User: The target is the CRISPR-associated endoribonuclease Cas2 from Cyanophyceae: MLLYIVVYDIPCDKRRKKVSDLLEGYRQRVQYSVFESVLTASKYDELRKRLRKRVKSEEDSLRFYPISHHPPV

The starting binder is a nanobody: EVQLVESGGGVVQPGGSLRLSCAASGSTVSGRVLAWYRQAPGKQRELVALITMSGRLESADSVKGRFTISRVNAKDTVYLQMNSLRPEDTALYYCYMLIVRGGILTDYWGQGTLVTVSS

Computed backbone of the complex, before any changes:
């Protein structure tokens, strides 16, 4: 189990709502456009794939921050 | 300027207890990701225990049931209560804080406090 922080910036209201609704199923909004969730690696992979289907890569920003057992350098 | 200062490390016998403290200055601890990491000689630094932004507690399997992370917001201080200590818990213990503001993530580390478990 790891902590994942998801940060998004999505100008389109419809796509932003779809992303927000999906993330609320994974638990916790902590700030506007910021969610946190403690997930297994397999659940995280599923979430990442589902989120990518709901965004336009050329217009939207979707960033994932795993808080890992080994800190970044 | 944000600073984290650990204290409370020392030498203790197996089965003993220690409480580590981490004093934060330049930031509150409320609403942050807070954690303790450790680094044993010859090993990579590893997560020991964590408080999420929403206040959920998590710990590594190797310390579960023995170590407890906590915080006191009024003191801007993070604690690690370590019970039933074992020789393999010998390490340099680091305090960690992650601030998430306006979609920007900034992390801070303390200098570390040494814990030695030996008879």
């Amino acid at each position: 189990m790891l902590l994942y922080i998801v940060v998004y910036d999505i100008p389109c209201d419809k796509r932003r709502k779809k992303v927000s609704d999906l993330l609320e199923g994974y638990r916790q909004r902590v700030q506007y456009s910021v969610f946190e969730s403690v997930l297994t690696a397999s659940k995280y992979d599923e979430l990442r794939k589902r989120l990518r289907k709901r965004v336009k890569s050329e217009e939207d920003s979707l960033r994932f921050y795993p808080i890992s057992h080994h800190p970044p350098v | 300027e944000v600073q984290l200062v650990e204290s409370g490390g020392g030498v203790v016998q197996p089965g003993g207890s220690l409480r580590l403290s981490c004093a934060a200055s330049g930031s509150t601890v409320s609403g942050r990701v807070l954690a303790w990491y450790r680094q044993a000689p010859g090993k990579q630094r590893e997560l020991v225990a964590l408080i999420t932004m929403s206040g959920r507690l998590e710990s590594a399997d190797s310390v579960k049931g023995r170590f407890t992370i906590s915080r006191v917001n009024a003191k801007d201080t993070v604690y690690l209560q370590m019970n039933s200590l074992r020789p393999e818990d010998t390490a340099l213990y680091y305090c960690y804080m992650l601030i998430v503001r306006g979609g920007i993530l900034t992390d801070y580390w303390g200098q570390g406090t040494l814990v030695t478990v030996s008879s």

How does it sit?

Advisor: All structures and binding outcomes here are computed predictions, not measurements. Numbering is sequential along each chain. The binder's CDRs cover target strands around L3, I5, E36 and Y65, while its framework residues Y37, R45 and W109 meet target P71.

User: Binder V33, in CDR1, rests against target L3. Suppose V33L were introduced. What would happen to binding?

Advisor: It would probably weaken sharply. No reliable pose emerges, perhaps because leucine needs more room.

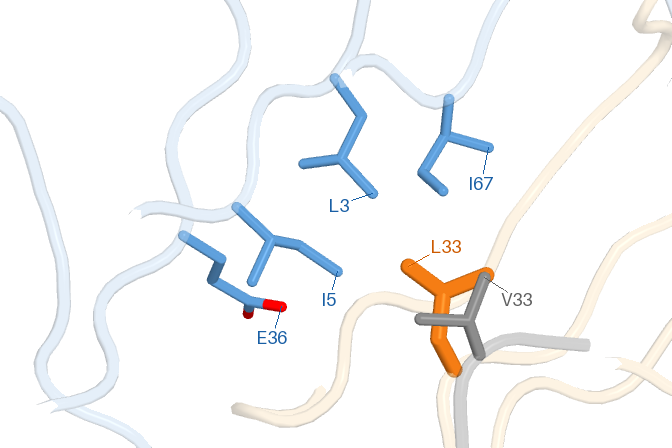
V33L near target L3, I5, E36 and I67, with the old side chain gray, the new orange and target residues blue. Only one of the repeated predictions is pictured each time, with dashes for its possible hydrogen bonds; the text goes by what most predictions agree on, which may be fewer bonds.

User: In CDR3, V100 touches target Q31 and V34, and its backbone hydrogen-bonds to Q31. Does V100Q tend to improve or spoil binding?

Advisor: It tends to spoil predicted binding, leaving the placement uncertain. Polar glutamine may suit target V34 poorly.

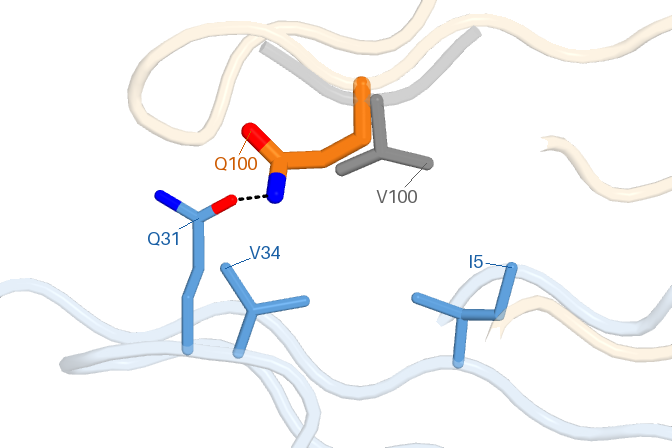
V100Q near target I5, Q31 and V34.

User: Binder L50 in CDR2 contacts target L3. In CDR3, L98 contacts target I67, and G103's backbone bonds to target R63. In what direction, if any, would L50I/L98F/G103P move binding?

Advisor: Far downward, the prediction says, with no settled pose. Proline restricts the backbone and phenylalanine adds bulk, but no substitution can be singled out.

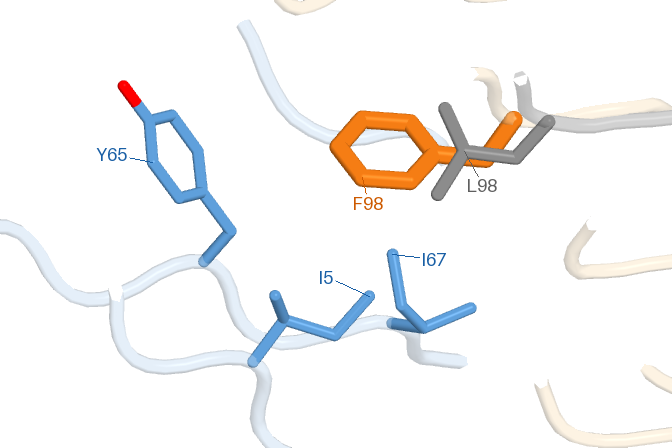
L98F near target I5, Y65 and I67.

User: In CDR2, T52 touches target L3 and hydrogen-bonds to target E36, while E58 lies against target V38. Suppose we combine T52S/E58M/L98N?

Advisor: Binding would likely improve, making this mutant the incumbent. S52 keeps both interactions, M58 retains target V38, and N98 only grazes target I5 and I67. Binder G103 and L105 gain backbone bonds to target Y65, and M53 reaches target I5, though V100 loses its Q31 bond and V34 contact. Methinone-like hydrophobic packing may suit V38 better than a charge, but the credit is shared.

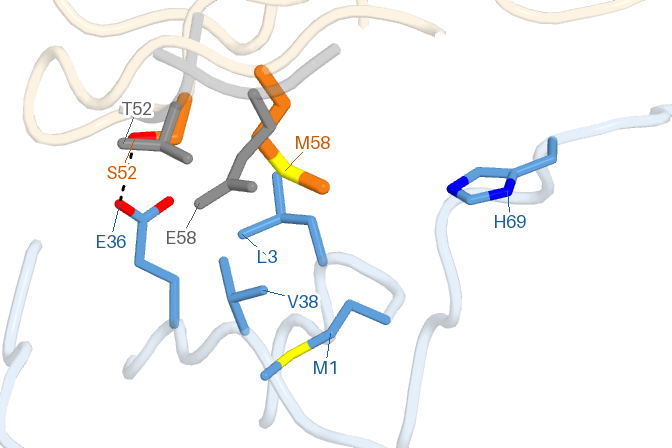
T52S and E58M near target M1, L3, E36, V38 and H69.

User: Binder V33 still touches target L3. Does V33L improve or spoil this incumbent?

Advisor: It spoils predicted binding badly, again without a dependable pose. The site apparently remains cramped.

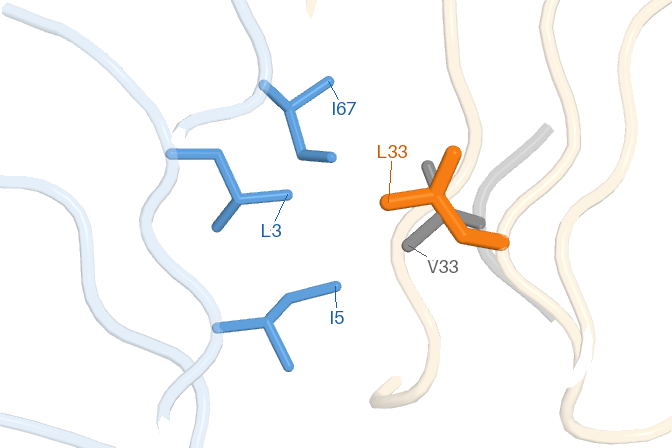
V33L near target L3, I5 and I67.

User: In CDR2, L50 contacts target L3, and M53 contacts target I5, V30 and Q31. M53 and S54 both hydrogen-bond to target E36. Which way would L50W/M53V/S54F move binding?

Advisor: Steeply downward in the prediction, with no credible placement. Added aromatic bulk, a shorter residue 53 and the missing serine hydroxyl could each contribute.

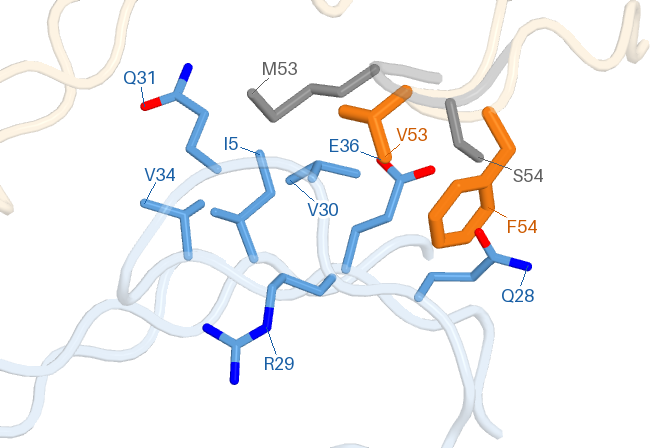
S54F and M53V, overlaid on the earlier pose, near target I5, Q28, V30 and E36.

User: CDR3's I104 just brushes target R63 and Y65. What would happen with I104R?

Advisor: Probably little change, so the incumbent stays. R104 lies against target R63, and binder G103 regains its backbone bond there. Repulsion between the arginines may offset those gains.

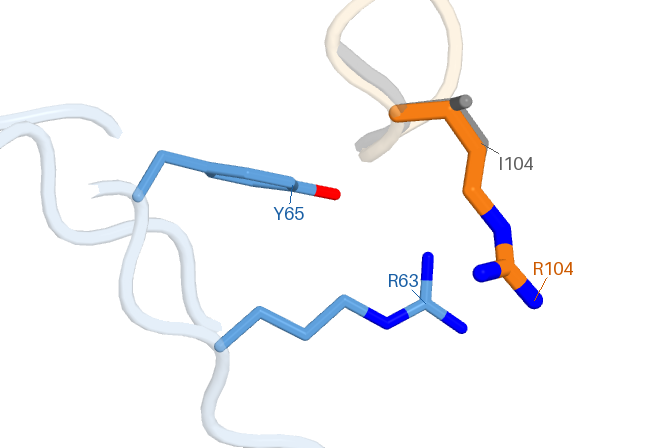
I104R near target R63 and Y65.

User: Binder G103 bonds to target Y65 through its backbone. Does G103L help or hurt?

Advisor: It is predicted to help, and joins the incumbent. L103 keeps that bond and nestles against target V7, Y8, D9, S61 and R63, apparently filling space that glycine leaves empty.

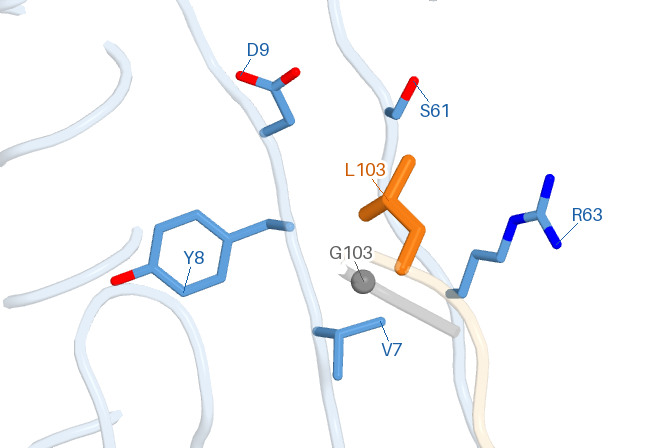
G103L near target V7, Y8, D9, S61 and R63.

User: With L103 present and binder V33 against target L3, where would V33L move binding?

Advisor: Downward, although the prediction now yields a pose. L33 contacts target I67 instead of L3, and binder L105 loses its backbone bond to target Y65, among other shifts. The larger side chain seems to displace its neighbours.

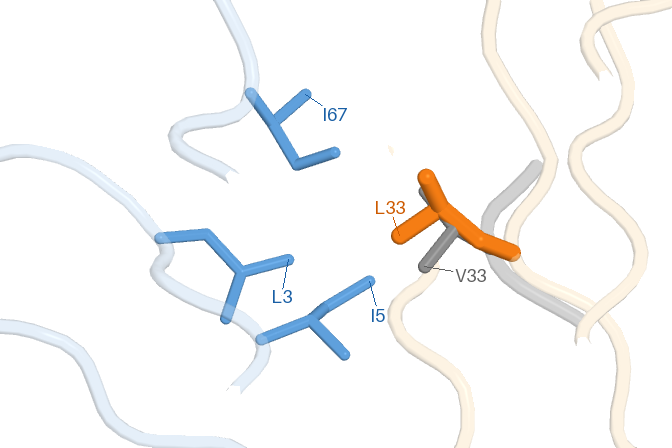
V33L near target L3, I5 and I67.

User: Binder S52 touches target L3 and hydrogen-bonds to target E36. Suppose it becomes aspartate, S52D?

Advisor: Binding would probably weaken greatly, and no convincing pose appears. A carboxylate replacing the hydroxyl likely repels E36.

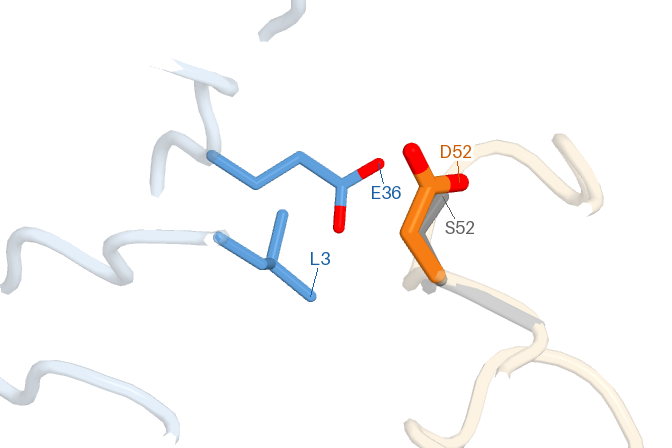
S52D, overlaid on the earlier pose, near target L3 and E36.

User: Binder L34, in CDR1, has no consistent target contact. Does L34V improve or spoil binding?

Advisor: Neither, by the prediction. Valine makes no lasting contact either, which probably explains the indifference. The incumbent keeps leucine.

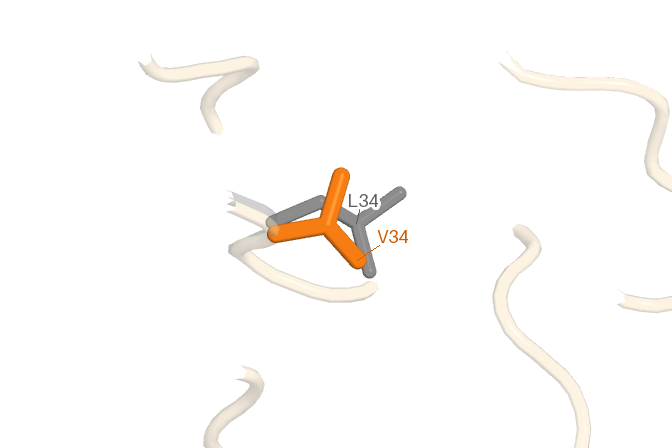
L34V, with no target residue close enough to draw.

User: Binder S54 hydrogen-bonds to target E36 through both backbone and side chain. Which direction for S54D?

Advisor: Downward, as modelled. The backbone bond survives and binder M53 gains contact with E36, but the hydroxyl's bond gives way to neighbouring negative charges, the likely cost.

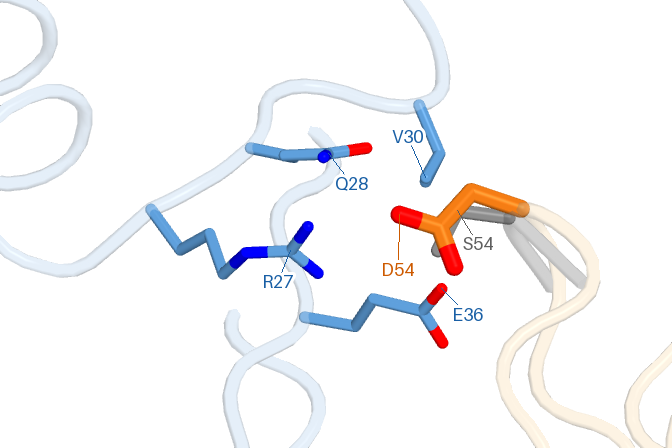
S54D near target R27, Q28, V30 and E36.

User: Suppose binder V33, against target L3, undergoes V33T?

Advisor: Binding would likely improve, and this becomes the incumbent. T33 only skims target L3 and I5, while target V34 trades contact with binder M53 for V100. Threonine keeps valine's compact shape, but these contacts don't clearly explain the gain.

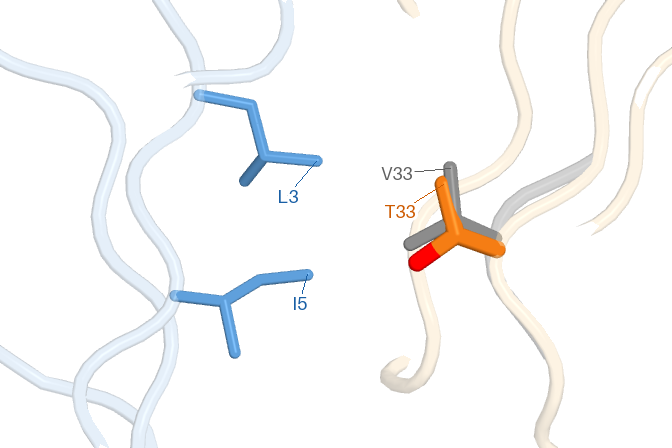
V33T near target L3 and I5.

User: In CDR3, V100 touches target V34, I104 grazes target R63 and Y65, and L105 contacts target I5 and Y65. Does V100S/I104E/L105W help or hurt?

Advisor: It hurts predicted binding severely, leaving no trustworthy pose. Lost hydrophobic contact at 100 or crowding at 105 could be responsible, though the substitutions are not separated.

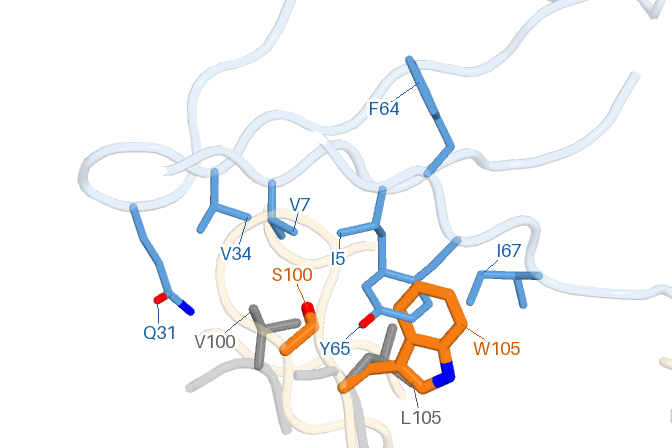
L105W and V100S, overlaid on the earlier pose, near target I5, V34 and Y65.

User: Binder L103 contacts target V7, Y8, D9, S61 and R63, and bonds to Y65. Which way would L103Y move binding?

Advisor: Downward, in the prediction. Y103 keeps the backbone bond and target V7, Y8 and D9, but loses S61 and R63, while binder L50 picks up target I67. The flat ring probably fits less well.

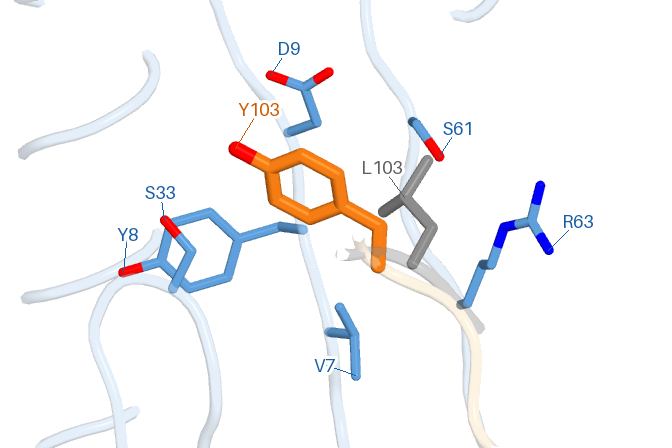
L103Y near target V7, Y8, D9, S61 and R63.

User: Binder S52 and S54 hydrogen-bond to target E36 and touch target L3 and Q28 respectively. CDR3's G102 grazes target V7. What would S52N/S54T/G102V do?

Advisor: It would probably weaken binding drastically, with no clear placement. Each residue grows, so crowding is plausible, but its source is unresolved.

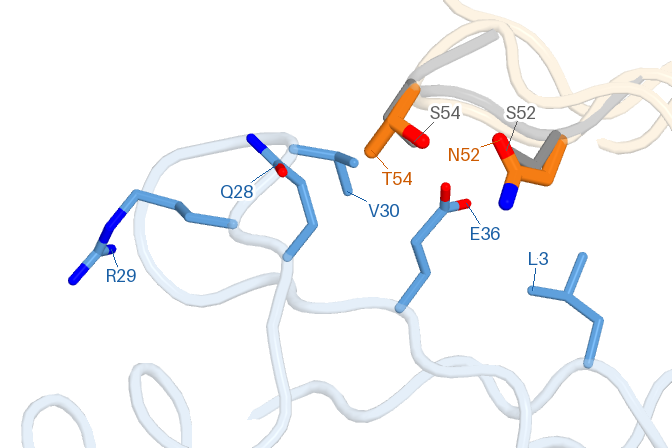
S54T and S52N, overlaid on the earlier pose, near target L3, Q28 and E36.

User: In CDR3, Y96 brushes target I67, G102 brushes target V7, and L105 contacts target I5 and Y65. Does Y96F/G102L/L105M improve or spoil binding?

Advisor: It spoils predicted binding badly. F96 settles against target I67 and M105 adds target V7, but L102 finds no steady partner, and binder L103 loses target Y8, S61 and R63. That loss may outweigh the new contacts, whichever substitution causes it.

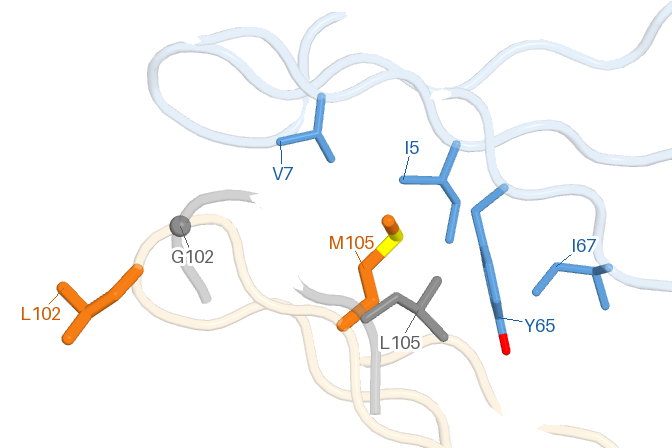
L105M and G102L near target I5, V7, Y65 and I67.

User: Binder M53 lies against target I5 and V30, its backbone bonded to target E36. Where would M53H move binding?

Advisor: Far downward, with no reliable pose predicted. A rigid, polar ring probably cannot replace flexible methionine among these hydrophobic residues.

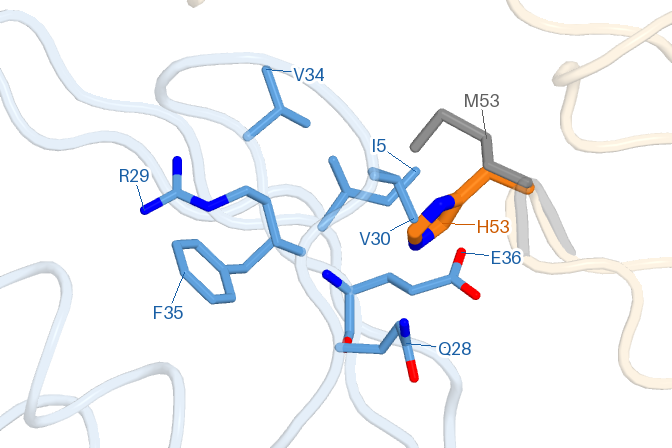
M53H, overlaid on the earlier pose, near target I5, V30, V34 and E36.

User: Binder L103 spans target V7, Y8, D9, S61 and R63, and bonds to Y65. Suppose we introduce L103V?

Advisor: Binding would likely weaken greatly. V103 packs only against target V7 and Y8, and its backbone bond switches to target R63. Valine's shorter reach and branching near the backbone may both be unsuitable.

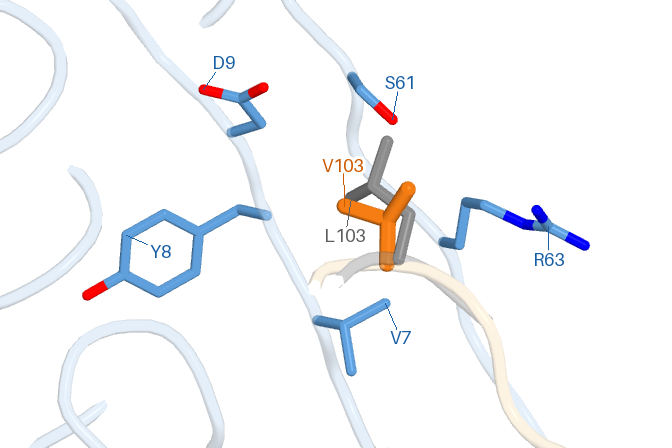
L103V near target V7, Y8, D9, S61 and R63.

User: Which design comes out best?

Advisor: The incumbent carrying V33T/T52S/E58M/L98N/G103L, with a confidently modelled interface and far better predicted binding than the start: EVQLVESGGGVVQPGGSLRLSCAASGSTVSGRTLAWYRQAPGKQRELVALISMSGRLMSADSVKGRFTISRVNAKDTVYLQMNSLRPEDTALYYCYMNIVRGLILTDYWGQGTLVTVSS

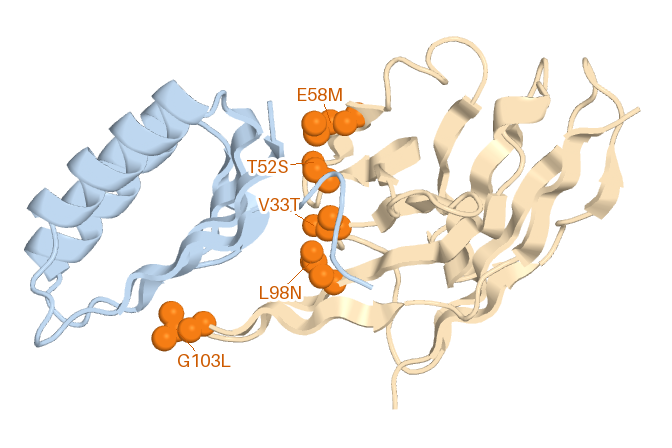
The final complex, target pale blue and binder pale orange, with side chains that differ from the start as orange spheres.

User: What does this target want from a binder?

Advisor: The predictions favor small hydroxyl side chains at binder 52 and 54, bonding to target E36, with flexible methionine between them covering target I5 and V30. They favor leucine at 103, spanning target V7, Y8, D9, S61 and R63 with a backbone bond to Y65, and compact threonine at 33.

Hydrophobic binder residues support this core: L50 on target L3, M58 on V38, V100 on V34, and L105 on I5 and Y65, although 50, 58 and 105 vary only in combinations. Framework Y37, Q44, R45, L47 and W109 hold the target's S68 to P71 stretch.

The predictions disfavor negative charge beside target E36 and, on the binder, leucine at 33, histidine at 53, glutamine at 100, and valine or tyrosine at 103.